Client: The target is a rhodanese domain-containing protein from Triparma, possibly just one domain of it: MSFQCPPNDAQQLLSSPGHVYLDVRTSSEFEAYHVPGSFNIPCFETGGGYGLEPVEEFVENVRETFGDPDMAPTFIVGCKIGQRSLAGMGRLRDVGYNAVNLDGGIDTWAAMGLPIEYVEAEGGNADDLFL

The starting nanobody, numbered sequentially like the target, is: EVQLVESGGGQVETGGSLRLSCQASGSTSRINLMAWFRQRPGKEREFVATIWNNIDVTTYGSSVKGRFTISRDNAKSTVYLQMNSLKPEDTAVYYCYAKMRGSESWGQGTQVTVSS

Consultant: All structures and binding outcomes here are computed, not measured.

Client: How does Ile31Val+Ile55Trp alter the binder's recognition of the target?

Consultant: Predicted recognition worsens sharply, with no reliable pose. Originally, Ile31 in CDR1 rests against target Phe130, and Ile55 in CDR2 against target Phe39. Tryptophan may be too bulky there, but either substitution could be responsible.

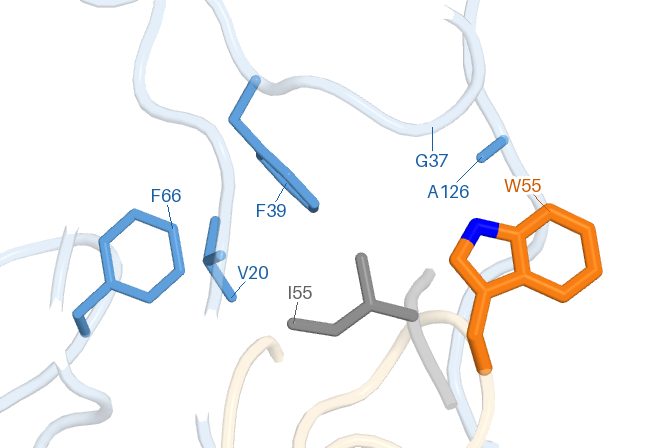
Ile55Trp overlaid on the earlier pose near Val20, Phe39 and Phe66, with the old side chain gray, the new one orange and target residues blue. Dashes in these pictures mark polar contacts in a single prediction; the text counts only contacts that most of the models share.

Client: Would Trp52Tyr+Ile55Val be preferred over the starting design?

Consultant: Yes, it is predicted to bind better, so both carry forward. In CDR2, Trp52 hydrogen-bonds to the target's Thr65 backbone and lies against Phe66, Met71, Ala72 and Pro73. Tyr52 still packs against Phe66 and Pro73, while bonding to the backbones of Phe66 and Met71. Val55 keeps target Phe39 and adds Phe66. The smaller pair may fit more snugly, although some contacts with target residues 128 to 130 disappear.

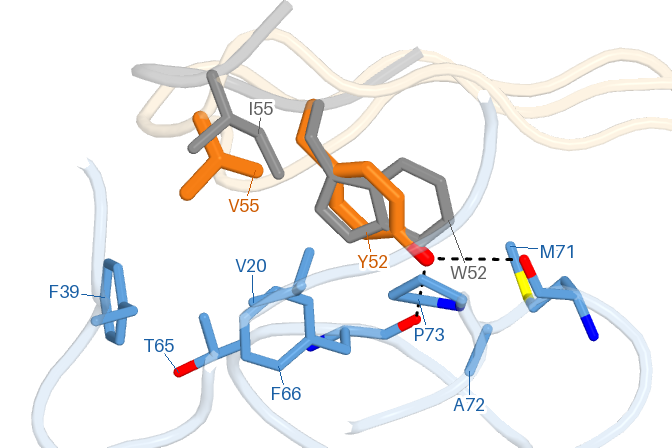
Trp52Tyr+Ile55Val among target Phe39, Thr65, Phe66, Met71 and Pro73.

Client: Is the Leu33Ala variant a stronger binder?

Consultant: Yes, it is modelled as stronger and becomes the best design so far. Leu33 in CDR1 presses on target Phe66 and Met71, whereas alanine only grazes Thr65 and Met71. Binder Asn32 gains contact with target Thr65, so removing bulk may let the loop settle closer.

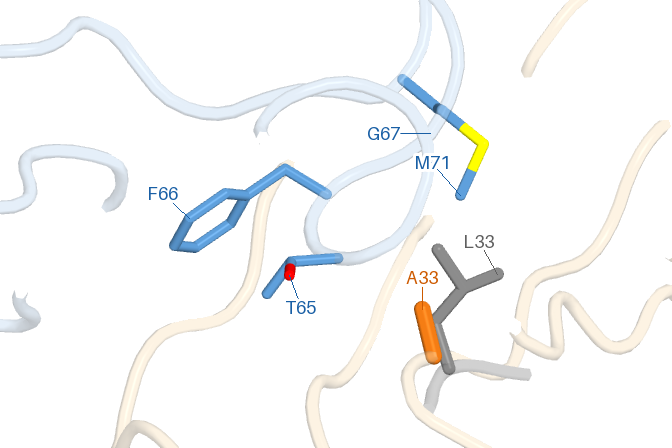
Leu33Ala beside target Thr65, Phe66 and Met71.

Client: True or false: Asn32Asp would cost the binder some binding.

Consultant: True, the predicted loss is large, and no convincing complex forms. Binder Asn32 hydrogen-bonds to the backbone of Glu64 and touches Thr65, both in a target helix. Aspartate lacks the amide hydrogen-bond donor and brings negative charge near Glu64, which probably explains it.

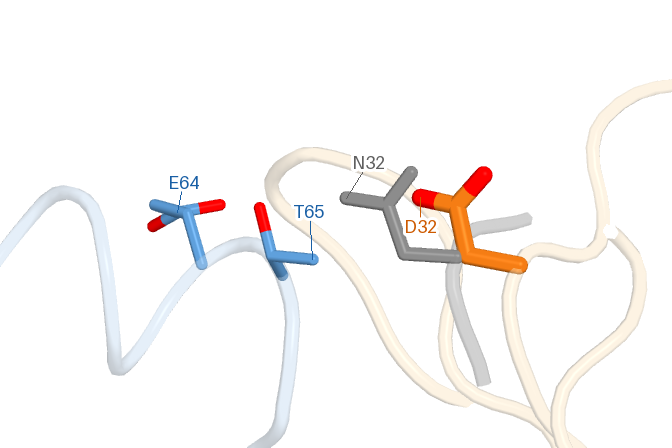
Asn32Asp beside target Glu64 and Thr65.

Client: What does Val57Leu+Arg101Leu do to recognition?

Consultant: It worsens greatly in the prediction. In CDR2, Leu57 keeps valine's contacts with target Gly18 and Val20 and adds Pro73. In CDR3, Leu101 touches target Glu64 as arginine does, but binder Asn32 loses Thr65. Removing a positive charge beside Glu64 may hurt, though the contacts don't settle the cause.

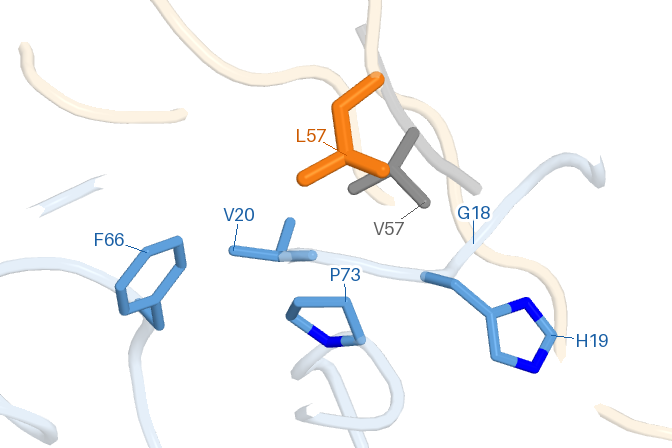
Val57Leu near target Gly18, Val20 and Pro73.

Client: Would Thr50Val be preferred over the best design so far?

Consultant: No, it is predicted to bind far worse, with no dependable pose. Thr50 in CDR2 touches target Met71 and hydrogen-bonds to its backbone. Valine has a similar shape but no hydroxyl, suggesting that polarity matters here, without proving that this particular bond does.

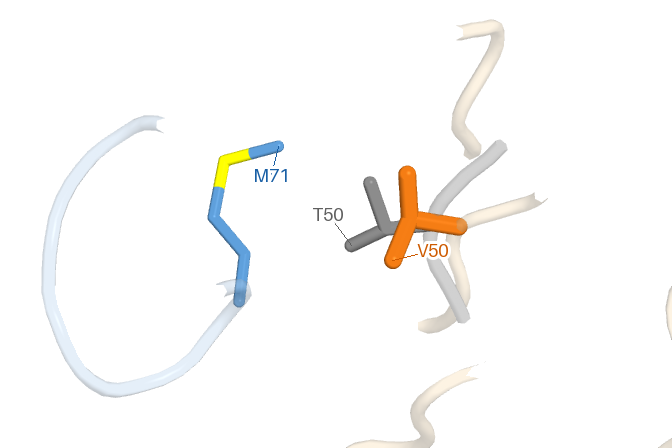
Thr50Val beside target Met71.

Client: Does Ala33Phe+Lys99Asn make a stronger binder?

Consultant: No, a much weaker one is predicted. Phe33 reaches target Thr65, Phe66, Gly67 and Met71, well beyond alanine's light touch. In CDR3, Lys99 forms a salt bridge with target Glu64, which Asn99 scarcely reaches. Binder Asn32 and Arg101 gain hydrogen bonds to target Thr65, but binder Thr50 loses its bond to Met71 and Tyr97 its contact there. Crowding at 33 is plausible, though not isolated.

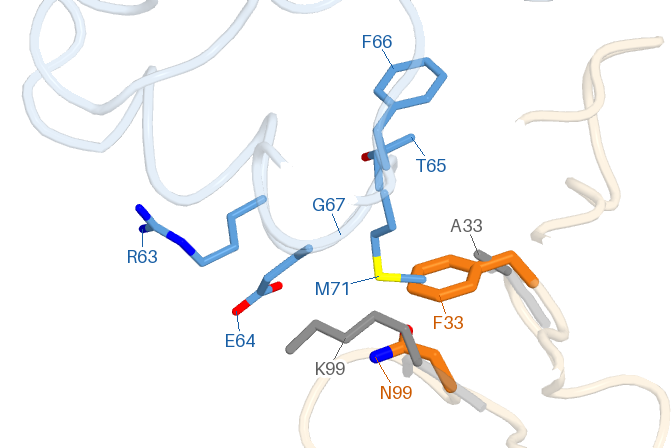
Ala33Phe+Lys99Asn near target Glu64, Thr65, Phe66, Gly67 and Met71.

Client: True or false: Thr59Asn+Lys99Leu would give up some binding.

Consultant: False; it gains predicted binding, and both substitutions carry forward. In CDR2, Thr59 bonds to the target's Met71 backbone and touches Pro73; Asn59 bonds to the backbones of both Met71 and Ala72 and touches Gly18. Leu99 gives up lysine's salt bridge but packs against target Glu64 and Phe66, while binder Arg101 takes over the charge pairing. Either substitution could drive the gain. It comes despite binder Thr50 and Tyr52 losing their bonds to Met71 and Phe66 respectively, so those appear dispensable.

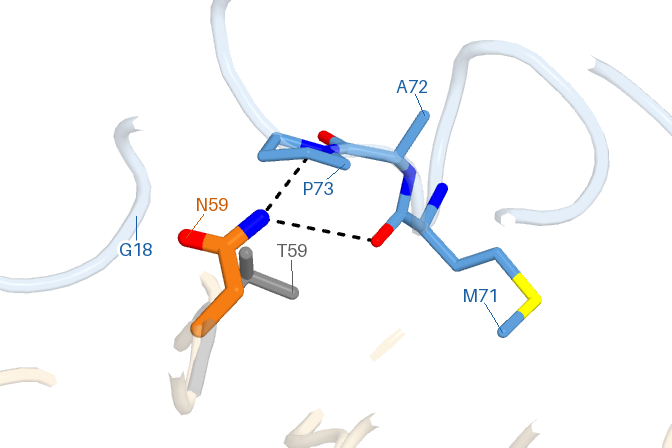
Thr59Asn beside target Gly18, Met71, Ala72 and Pro73.

Client: How does recognition change with Ala33Lys+Asn59Pro?

Consultant: The prediction is far worse, leaving no trustworthy pose. Lysine puts a long, charged chain where alanine just brushes target Thr65 and Met71. Proline cannot donate asparagine's hydrogen bonds to the target's Met71 loop and may distort the binder's backbone. Either could suffice.

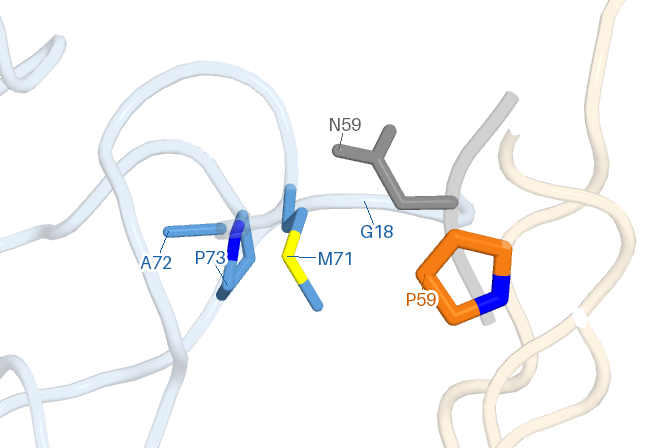
Asn59Pro near target Gly18, Met71 and Ala72.

Client: Would Tyr52Lys be the better choice for engaging the target?

Consultant: No, the best design so far is predicted to bind much better, and the variant has no credible placement. Binder Tyr52 sets its ring against target Phe66 and Pro73 and bonds to the Met71 backbone. A flexible, charged lysine probably suits that nonpolar patch poorly.

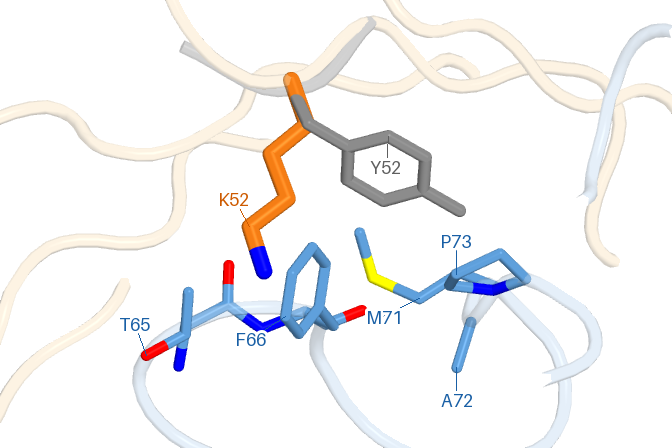
Tyr52Lys overlaid on the earlier pose near target Phe66, Met71 and Pro73.

Client: Is the Asn59Gly variant stronger?

Consultant: No, it is computed to be far weaker, and its pose is uncertain. Glycine removes the side chain that meets target Gly18 and bonds to the Met71 and Ala72 backbones. Threonine and asparagine both hydrogen-bond to this loop, so a polar anchor seems important.

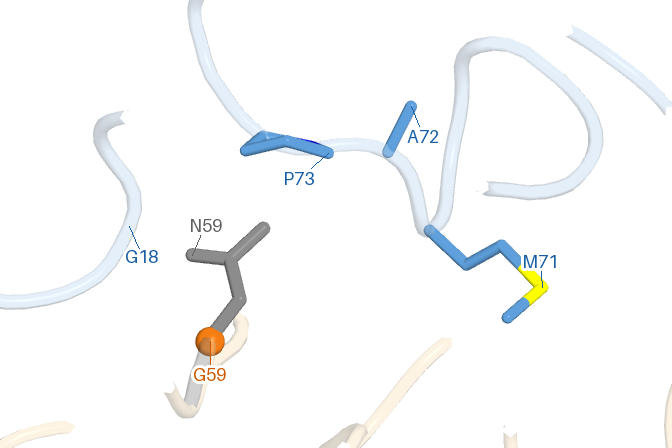
Asn59Gly overlaid on the earlier pose near target Gly18, Met71 and Ala72.

Client: True or false: Leu99Trp would cost binding.

Consultant: True, much predicted binding is lost. Tryptophan trades leucine's packing on target Glu64 and Phe66 for Arg63, Gly67 and a bond to the Glu64 backbone. Binder Thr50 and Tyr52 regain their hydrogen bonds, but binder Asn32, Phe37 and Asn54 lose target Thr65, Met71 and Phe39 respectively. The large ring may disturb the fit more than extra bonds can repay.

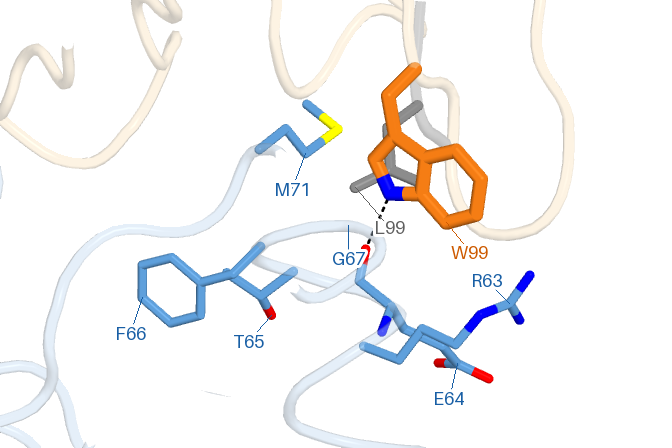
Leu99Trp among target Arg63, Glu64, Phe66 and Gly67.

Client: How does Tyr52Ser+Arg101Lys affect recognition?

Consultant: Modelled recognition falls steeply, and no clear pose emerges. Serine keeps a hydroxyl but lacks the ring that covers target Phe66 and Pro73. Lysine keeps the charge that pairs with target Glu64, with less reach than arginine. I suspect the missing ring, but this round cannot separate them.

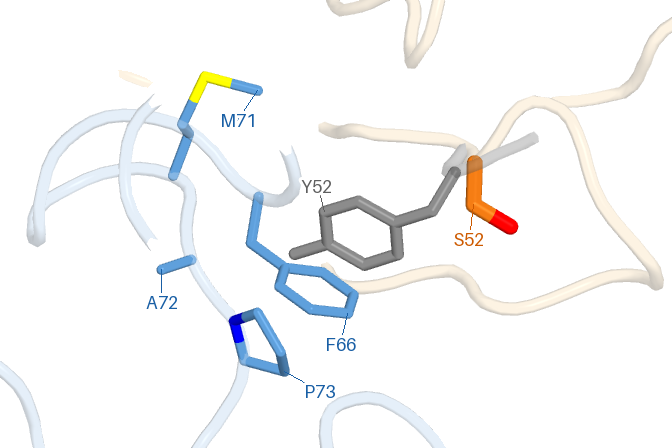
Tyr52Ser overlaid on the earlier pose near target Phe66, Met71 and Pro73.

Client: Would Leu99Glu+Gly102Asn be preferred?

Consultant: No, its predicted binding is far poorer, without a reliable pose. Glutamate replaces leucine's nonpolar contact with target Phe66 and may be repelled by target Glu64. Asparagine adds bulk in CDR3 where glycine only skims Glu64, and could restrict the loop.

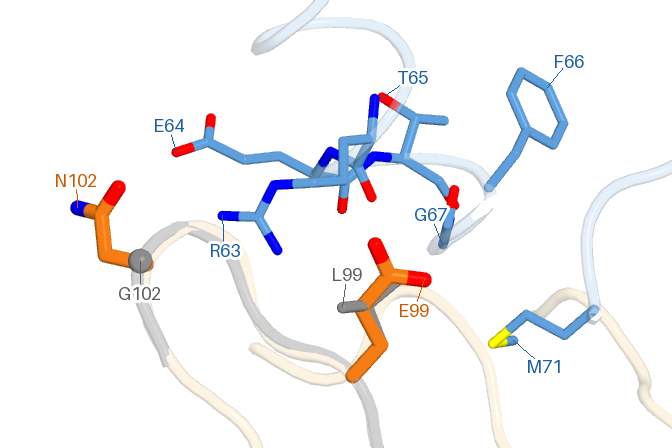
Leu99Glu+Gly102Asn overlaid on the earlier pose near target Glu64 and Phe66.

Client: Does Thr58Ser+Arg101Trp bind more strongly?

Consultant: No, it is expected to bind much more weakly, and the binder shifts position. Thr58 in CDR2 makes a backbone-to-backbone hydrogen bond with target Gly18; Ser58 holds no consistent contact. Trp101 loses the Glu64 salt bridge and lands on target Ile81. Serine has the same backbone, so its lost bond may simply follow from the shift.

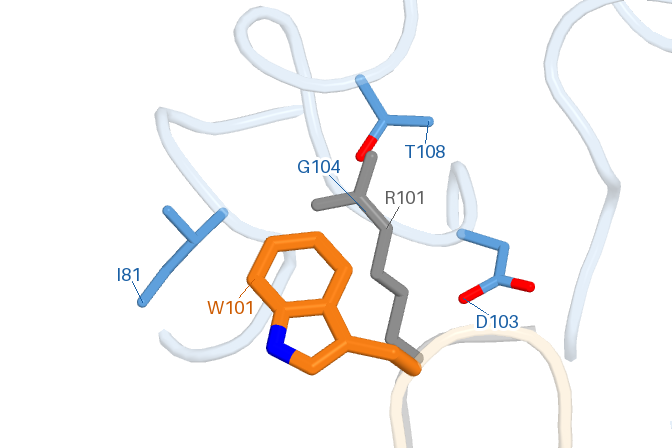
Arg101Trp near target Ile81, Asp103 and Thr108, with the old binder overlaid on the new pose.

Client: True or false: Asn59Tyr+Arg101Gln would sacrifice some binding.

Consultant: True, the predicted drop is large, with no convincing placement. Tyrosine may be too big for asparagine's spot between target Gly18 and the Met71 loop, and neutral glutamine cannot form arginine's salt bridge with target Glu64. Their separate effects are unknown.

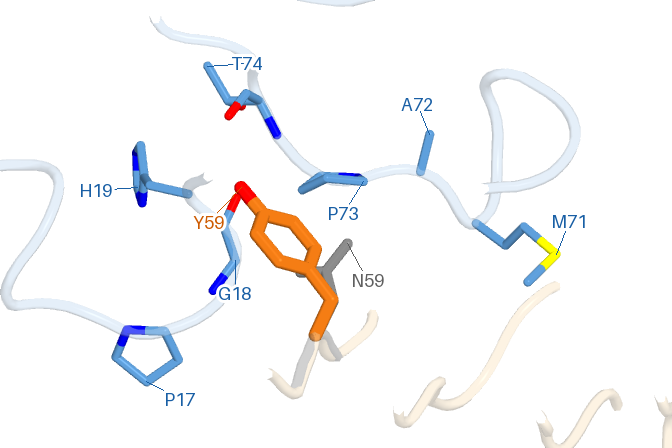
Asn59Tyr overlaid on the earlier pose near target Gly18, Met71, Ala72 and Pro73.

Client: How does Val55Ala+Arg101Thr alter recognition?

Consultant: It is predicted to worsen greatly, again without a dependable pose. Alanine offers less surface than valine to target Phe39 and Phe66, and short, uncharged threonine cannot replace the salt bridge to target Glu64. Both may contribute.

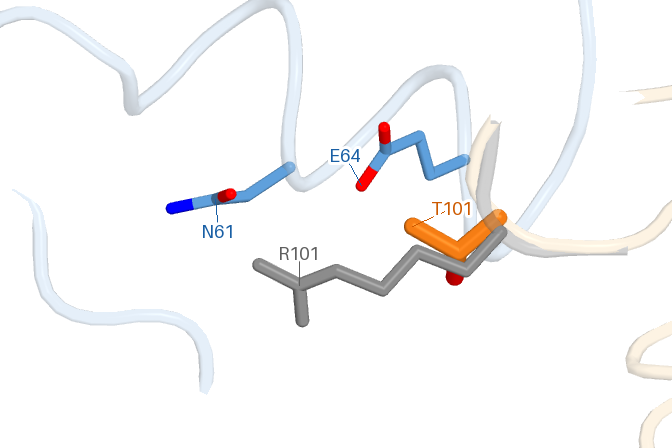
Arg101Thr overlaid on the earlier pose near target Asn61 and Glu64.

Client: Which design comes out best overall?

Consultant: The one carrying Leu33Ala+Trp52Tyr+Ile55Val+Thr59Asn+Lys99Leu. It has a confidently modelled interface and is predicted to bind far better than the start. Its sequence is: EVQLVESGGGQVETGGSLRLSCQASGSTSRINAMAWFRQRPGKEREFVATIYNNVDVTNYGSSVKGRFTISRDNAKSTVYLQMNSLKPEDTAVYYCYALMRGSESWGQGTQVTVSS

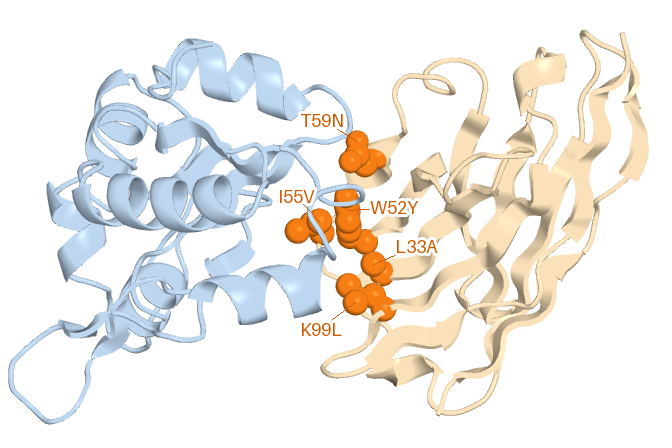
The final complex, with the target pale blue, the binder pale orange and side chains that differ from the start as orange spheres.

Client: What does this target want from a binder?

Consultant: The predictions favor fitted nonpolar side chains on its hydrophobic patch. Binder Tyr52 supplies an aromatic ring against Phe66 and Pro73, Val55 meets Phe39 and Phe66, Val57 meets Val20, and Leu99 adds to the cover on Phe66. Binder Phe37, Phe47 and Tyr97 gather around target Met71, though none is varied here.

Around that patch, they favor hydrogen bonds to the target's backbone: Asn32 to Glu64, Tyr52 to Met71, Asn59 to Met71 and Ala72, and the main chain of Thr58 to Gly18. They also favor a small residue at binder position 33 and threonine over valine at 50. Arg101 appears worth keeping opposite target Glu64, although it is only ever replaced alongside another substitution.

Single substitutions argue against aspartate at binder position 32, lysine at 52, glycine at 59 and tryptophan at 99. Paired ones suggest, less firmly, avoiding bulk at 33, 55 and 59 and negative charge at 99. Extra contacts alone do not ensure better predicted binding.